# Mutating a minibinder against a TNase-like protein

The target is a TNase-like domain-containing protein from Synechococcales.

Target sequence: MTVWLALALAPLLAQANAATVLSVGDGDSLRLRRGDTQLKVRLACIDAPELRQRPEGERARQALQALLPVGSGVAVRRLATDRYGREVVELSHRGRNVNQALVARGAAFVYWAYIRGCDRQTYGRLETQARLQRLGVWATPGGLLRPWELRARSRR

Starting binder: MTKEEKIMHLIAYIARAQKDIEEFKEKYEKAKREGAPEEDVEFLKDIVNVFKENKAILVKALEKKKAE

This is the structural model for those sequences.
């Protein structure tokens, strides 16, 4: 009597959220390639200085470029699509959250009005630690003028 | 950076943290008055609590710096 044990092979799922960095626009905006598609992405839950906020805007762009050189593979966690058609995302590179790394370096603020879907406690702790070390945007007492406040003043 | 400049930075961070607490407390109270969905009310409450915790860390850092 021969008993055949069939091992059920779990399907090997391709990592559908994998993408490649094509370019960094500013401290919180990128273009990615996923398969045959180019994606405009905006980093979720953070807000980097605007490029016109000199020198902090360019420093934030350079910080993102250093974390994600062109050609880097990233894992994409999509939270939303904004009204401009950008995917609002958390990115991971080599198992590390890039959005959080920018906050930890003082390269970006936590964007509390839009923090849904992110780990509020971790982002808050990283930002407070960056404040205590006066990193990047925190070199100024009270921190640099917030990008969302600058944008609001510009609409007036 | 001098001790007094570090104290000034901490005072400024605490003042900003207090402003953020007050802003989001008002958002929370408004959401409650207007009968917003429970999940939105709880979300705003959670953010206020995170700001309070972060402010407390800054206050402890200030007290430590003053005592040096």
């Amino acid at each position: 009597m021969t008993v055949w044990l069939a091992l059920a092979l779990a399907p090997l799922l391709a990592q559908a959220n994998a993408a490649t960095v094509l370019s960094v626009g500013d401290g919180d905006s990128l273009r990615l390639r996923r398969g045959d598609t180019q994606l405009k992405v905006r980093l979720a839950c953070i807000d980097a200085p605007e490029l016109r906020q000199r020198p902090e805007g360019e420093r934030a762009r350079q910080a993102l470029q250093a974390l994600l050189p062109v050609g880097s593979g990233v894992a994409v966690r999509r939270l939303a699509t904004d009204r401009y058609g950008r995917e609002v995302v958390e990115l991971s590179h080599r198992g590390r959250n890039v959005n959080q790394a920018l906050v930890a370096r003082g390269a970006a603020f936590v964007y509390w009005a839009y923090i849904r879907g992110c780990d509020r406690q971790t982002y808050g702790r990283l930002e407070t630690q960056a404040r205590l070390q006066r990193l990047g945007v925190w070199a100024t007492p009270g921190g640099l003028l917030r990008p969302w406040e600058l944008r609001a003043r510009s609409r007036r | 950076m001098t001790k007094e400049e570090k104290i000034m930075h901490l005072i400024a961070y605490i003042a900003r943290a207090q402003k953020d607490i007050e802003e989001f407390k008002e958002k929370y109270e408004k959401a409650k008055r207007e009968g917003a969905p429970e999940e939105d009310v709880e979300f705003l409450k959670d953010i206020v609590n995170v700001f309070k915790e972060n402010k407390a860390i800054l206050v402890k850092a200030l007290e430590k710096k003053k005592a040096e």

All structures and binding outcomes here are computed predictions, not laboratory measurements.

## 1. Ile47 to His

Does mutating the binder's Ile47 to His enhance affinity, reduce it or do neither?

It greatly reduces predicted affinity, so the starting binder remains the baseline. From helix 2, both side chains lie against the target's Trp112, Ile115 and Arg120, and histidine adds a hydrogen bond to the Trp112 backbone. That bond probably cannot repay the cost of burying a polar ring in a greasy patch.

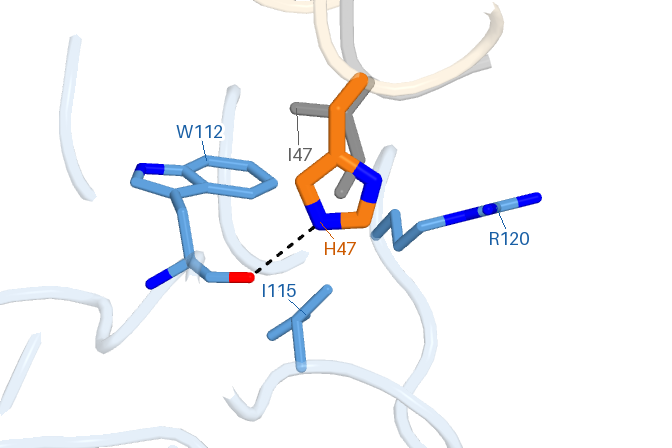
Ile47 to His, with the old side chain gray, the new one orange and target residues Trp112, Ile115 and Arg120 blue. Only one of the repeated predictions is pictured each time, with dashes for its possible hydrogen bonds; some don't hold up in repeat predictions, and the text doesn't count them.

## 2. His9 to Ser

What does His9 to Ser do to affinity?

It lowers predicted affinity, and the baseline stands. On helix 1, histidine rests against the target's Arg134 and Pro141 and hydrogen-bonds to its Ala139 backbone. Serine loses the bond and only grazes the other residues, apparently too short to cover this loop.

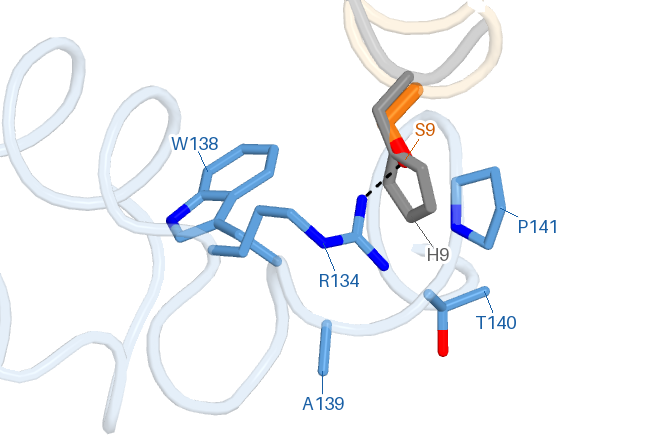
His9 to Ser beside target residues Arg134, Ala139 and Pro141.

## 3. Phe43 to Trp

Is Phe43 to Trp a gain or a loss for binding?

It is a predicted loss and is dropped. On helix 2, phenylalanine meets the target's Ile115, Arg116 and Arg120, whereas tryptophan loses touch with Arg120. The larger ring may fit this surface awkwardly.

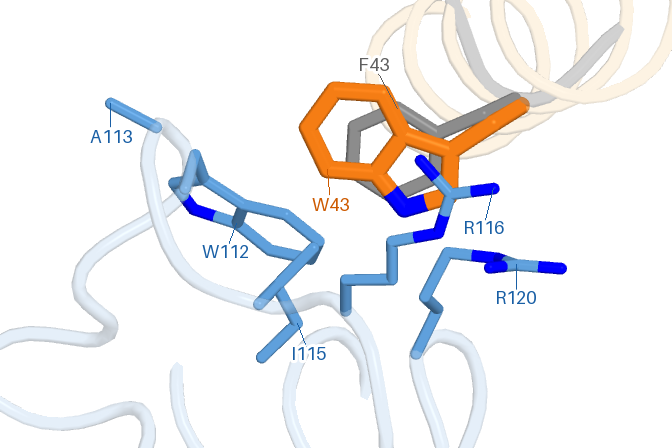
Phe43 to Trp near target residues Ile115, Arg116 and Arg120.

## 4. Ile57 to His

Is Ile57 to His affinity-enhancing, affinity-reducing or neutral?

It is strongly affinity-reducing in the prediction, so isoleucine stays. Either residue touches the target's Thr128 from helix 2. Nearby, binder Asn54 trades contact with target Gly124 for a hydrogen bond to Thr128, and binder Leu58 loses contact with Thr128. Histidine may disturb how this end of the helix settles.

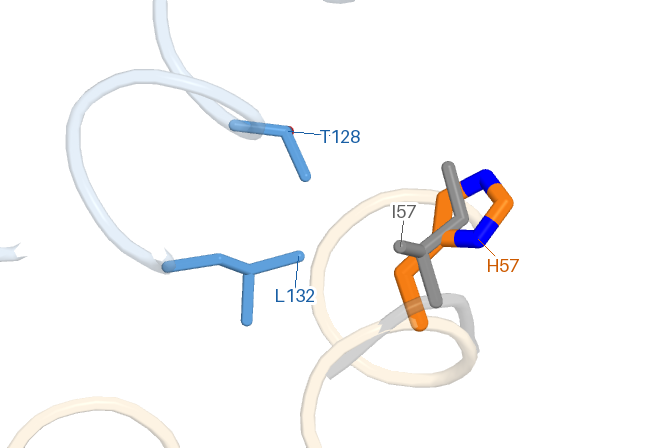
Ile57 to His with target residues Thr128 and Leu132.

## 5. Lys6 to Gln and Arg16 to Phe

What happens to affinity when Lys6 to Gln accompanies Arg16 to Phe?

Predicted affinity falls sharply, and neither is kept. These helix 1 mutations remove positive charges near the target's Arg134 and Arg146, respectively. Gln6 scarcely reaches Arg134, while Phe16 leans on target Gly142 and Arg146 but forfeits arginine's salt bridge to target Glu149. Losing that bridge may outweigh the relief from repulsion, although neither mutation is tested alone.

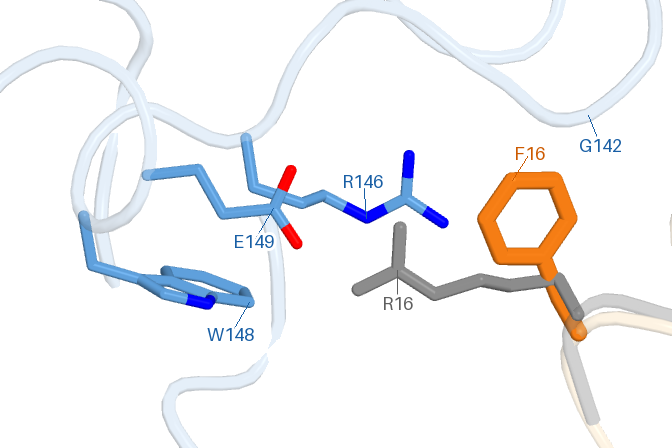
Arg16 to Phe among target residues Gly142, Arg146 and Glu149.

## 6. His9 to Phe

Would you call His9 to Phe a gain or a loss?

It is a large predicted gain and becomes the baseline. Phenylalanine gives up histidine's hydrogen bond to the target backbone but spreads across the target's Ala139 and Thr140 as well as Arg134 and Pro141. Broad nonpolar coverage of this loop seems worth more than the bond.

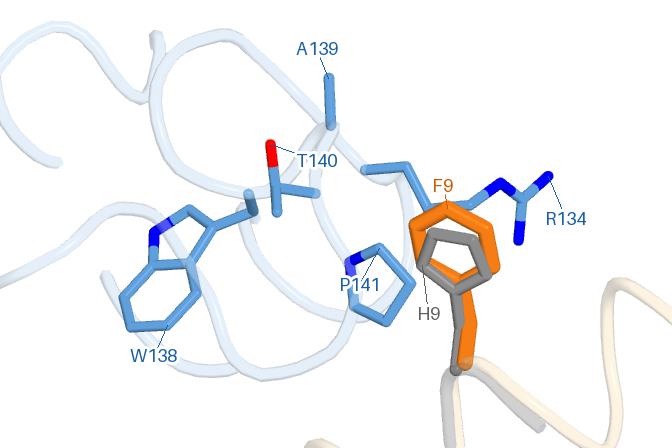
His9 to Phe beside target residues Arg134, Ala139, Thr140 and Pro141.

## 7. Asp40 to Ser

How would you classify the effect of Asp40 to Ser on affinity?

It is predicted to be neutral, and the baseline keeps aspartate. On helix 2, Asp40 forms a salt bridge with the target's Arg116, which serine hardly reaches. The bridge seems to add little, perhaps because water competes for both charges.

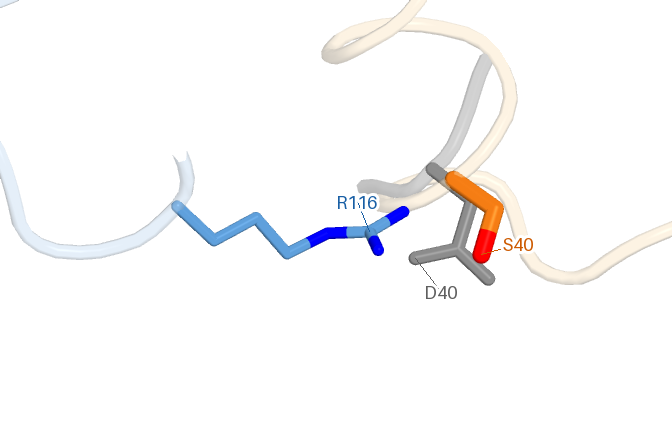
Asp40 to Ser with target residue Arg116.

## 8. Met8 to Gln

What does Met8 to Gln do to affinity?

It leaves computed affinity about unchanged and is not adopted. Methionine, on helix 1, only brushes the target's Pro141, and glutamine makes no lasting target contact, so there is probably little to lose.

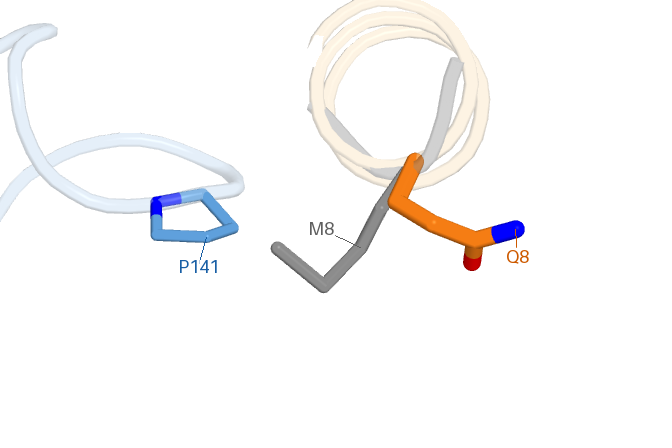
Met8 to Gln with target residue Pro141.

## 9. Asn54 to Gln

Does binding gain or lose from Asn54 to Gln?

Predicted binding gains, and this design becomes the baseline. From helix 2, asparagine only skims the target's Gly124 and Thr128. Glutamine, a carbon longer, hydrogen-bonds to target Glu127 and Arg131. The added reach may explain the gain, though contacts also shift elsewhere: binder Leu58 meets Arg131, while binder Phe24 leaves target Trp112.

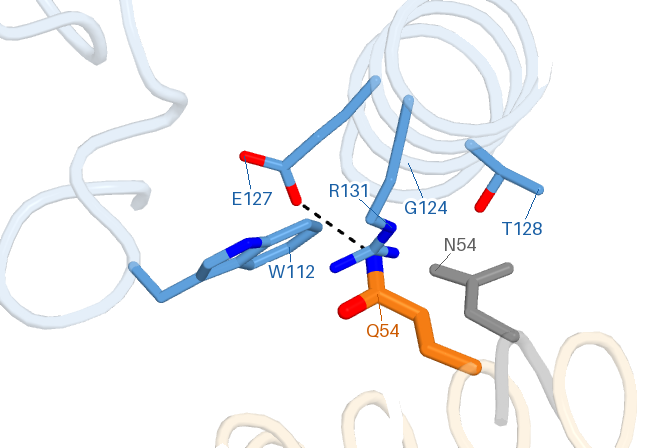
Asn54 to Gln among target residues Gly124, Glu127, Thr128 and Arg131.

## 10. Ala12 to Leu and Asp40 to Trp

Is combining Ala12 to Leu with Asp40 to Trp enhancing, reducing or neutral for affinity?

The pair reduces modelled affinity, and the baseline holds. Leucine on helix 1 touches the target's Pro141, as alanine does. Tryptophan replaces the salt bridge to target Arg116 with a glancing contact. Since serine loses that bridge harmlessly, added bulk is a likelier cause, but neither position can be singled out.

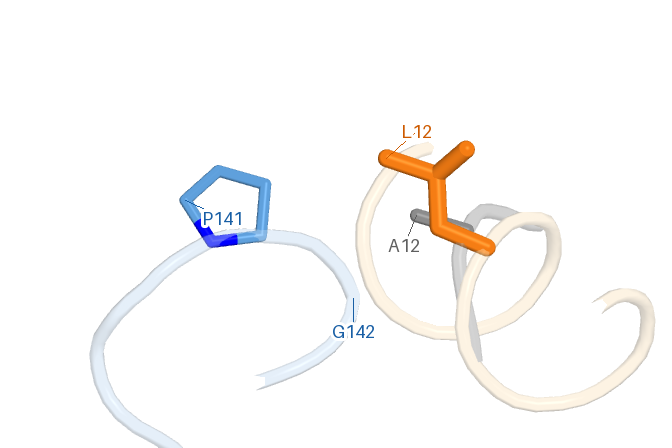
Ala12 to Leu beside target residues Pro141 and Gly142.

## 11. Asp40 to Gln

How does affinity respond to Asp40 to Gln?

Predicted affinity stays about level, so aspartate remains. Glutamine loses the salt bridge and makes only marginal contact with the target's Arg116. As with serine, the charge pair appears dispensable.

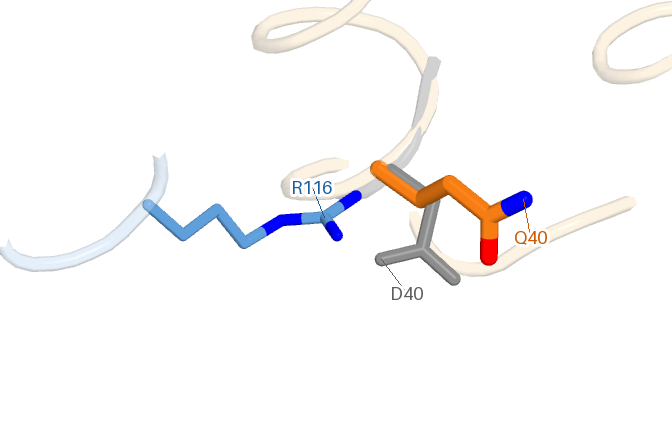
Asp40 to Gln with target residue Arg116.

## 12. Phe9 to Asn

In your view, is Phe9 to Asn a gain or a loss?

It is a large predicted loss, and phenylalanine stays. Asparagine retains contact with the target's Pro141 but loses Arg134, Ala139 and Thr140. The binder's Tyr13 also loses its hydrogen bond to the backbone of target Arg131 and its packing against Trp138. Together with serine's result, this suggests that small polar residues leave too much of the loop uncovered.

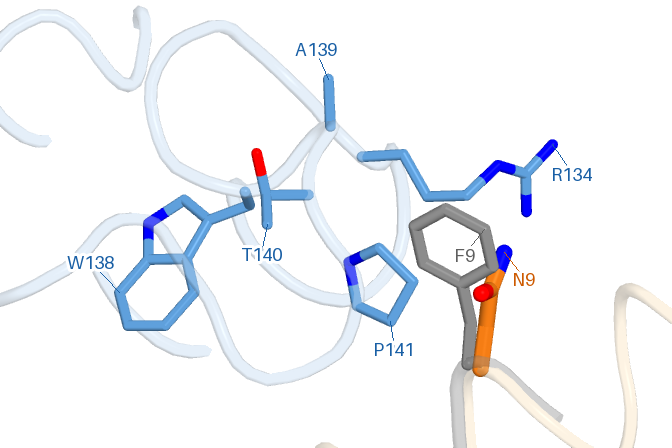
Phe9 to Asn beside target residues Arg134, Trp138, Ala139, Thr140 and Pro141.

## 13. Phe43 to Glu

Would you class Phe43 to Glu as affinity-enhancing, affinity-reducing or neutral?

It is neutral in the prediction and is not carried forward. Glutamate gives up the ring's contacts with the target's Ala113 and Ile115 but forms salt bridges with Arg116 and Arg120. Binder Glu39 also pairs with Arg116, while binder Gln54 loses its bond to target Arg131. These changes seem roughly to cancel.

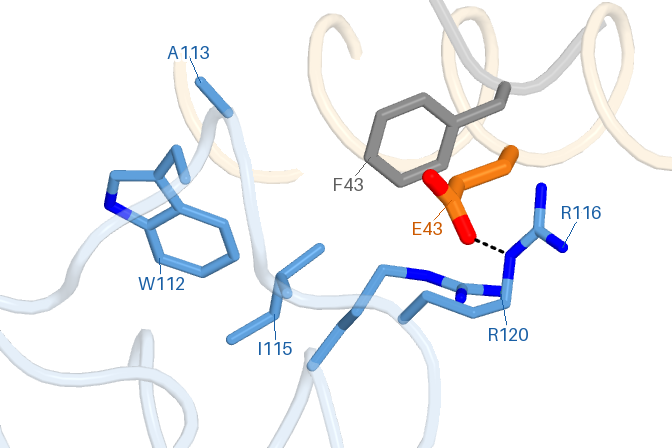
Phe43 to Glu near target residues Ala113, Ile115, Arg116 and Arg120.

## 14. Phe43 to Leu and Phe51 to Met

What do Phe43 to Leu and Phe51 to Met together do to affinity?

They raise predicted affinity, and both join the baseline. Leu43 sits against the target's Arg116 and Arg120, leaving Ala113 and Ile115. Met51, also on helix 2, keeps phenylalanine's contact with target Trp112. The binder's Phe24, Ile47 and Val50 gain contacts with target Trp112, Ile115 and Arg120, respectively, although its Gln54 loses the bonds to target Glu127 and Arg131. Slimmer side chains may let this patch fit more closely, but neither mutation can take the credit alone.

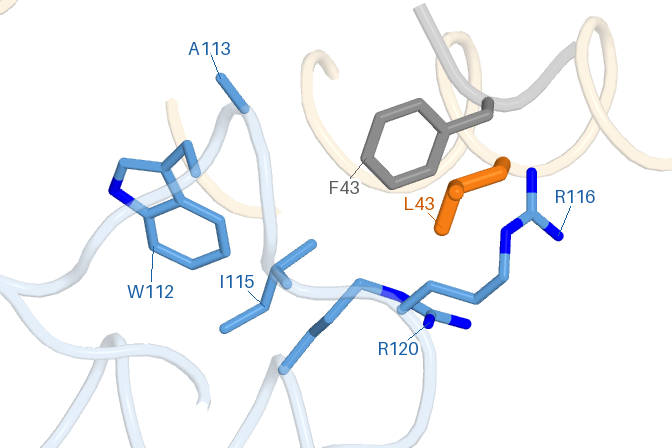
Phe43 to Leu near target residues Trp112, Ile115, Arg116 and Arg120.

## 15. Tyr13 to Gln

Is Tyr13 to Gln a gain or a loss for binding?

The prediction is a wash, so tyrosine stays. From helix 1, it contacts the target's Arg131, Arg134, Trp138 and Gly142 and hydrogen-bonds to the backbones of Arg131 and Trp138. Glutamine touches only Arg131 and Gly142, bonding to the former. New hydrogen bonds from binder Gln54 to target Glu127 and the Gly124 backbone may compensate.

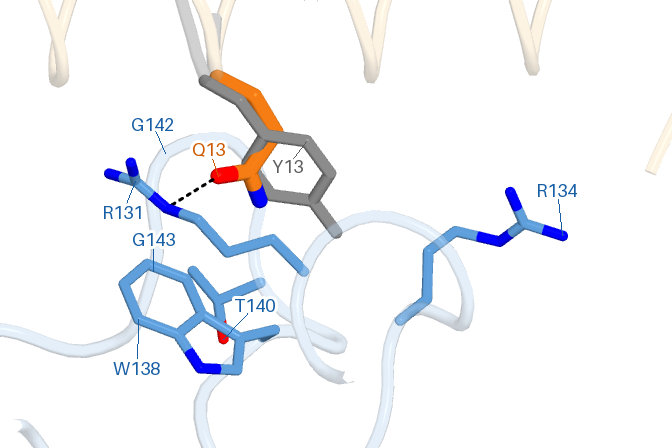
Tyr13 to Gln among target residues Arg131, Arg134, Trp138 and Gly142.

## 16. Ala12 to Ile

Does Ala12 to Ile enhance affinity, reduce it or do neither?

It is predicted to do neither, and the baseline is unchanged. Both side chains rest on the target's Pro141, so the extra bulk finds no new partner. This position appears to tolerate a larger residue without rewarding it.

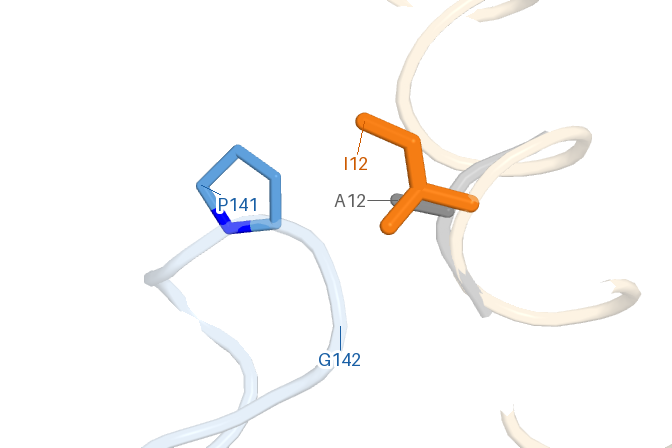
Ala12 to Ile beside target residues Pro141 and Gly142.

## What the predictions favor

Design 14 is the best overall, with far better predicted binding than the start and a confidently modelled interface. It carries His9 to Phe, Phe43 to Leu, Phe51 to Met and Asn54 to Gln.

Final binder: MTKEEKIMFLIAYIARAQKDIEEFKEKYEKAKREGAPEEDVELLKDIVNVMKEQKAILVKALEKKKAE

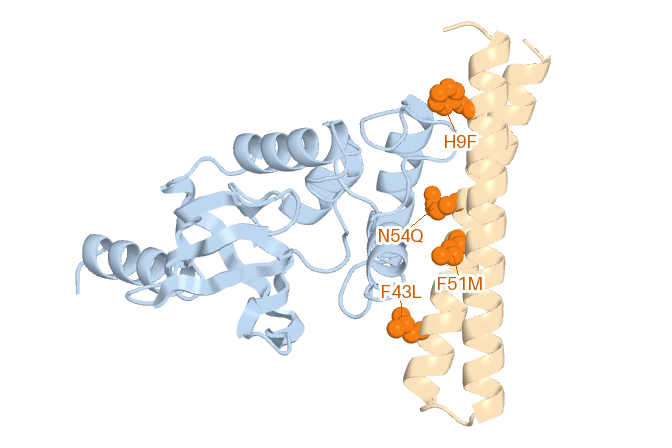
The final complex, with the target pale blue, the binder pale orange and side chains that differ from the start as orange spheres.

On binder helix 1, the predictions favor a broad nonpolar ring at position 9, covering the target loop from Arg134 to Pro141. Alanine suffices at 12, and 13 accepts tyrosine or glutamine. Arg16, paired with target Glu149, seems worth keeping, though the evidence comes from a double mutation.

On helix 2, they favor nonpolar residues at 47, against target Trp112 and Ile115, and at 57, against target Thr128. Leucine at 43 with methionine at 51 outperforms a pair of phenylalanines. Glutamine is preferred to asparagine at 54, although its partners vary, and in the final design it hydrogen-bonds to target Thr128.

The predictions disfavor small polar residues at binder position 9, histidine at 47 or 57, tryptophan at 43, and Leu12 combined with Trp40. They also suggest that a polar contact alone is a poor guide: the salt bridge at 40 can go at little cost, and a new hydrogen bond at 47 does not make up for losing isoleucine.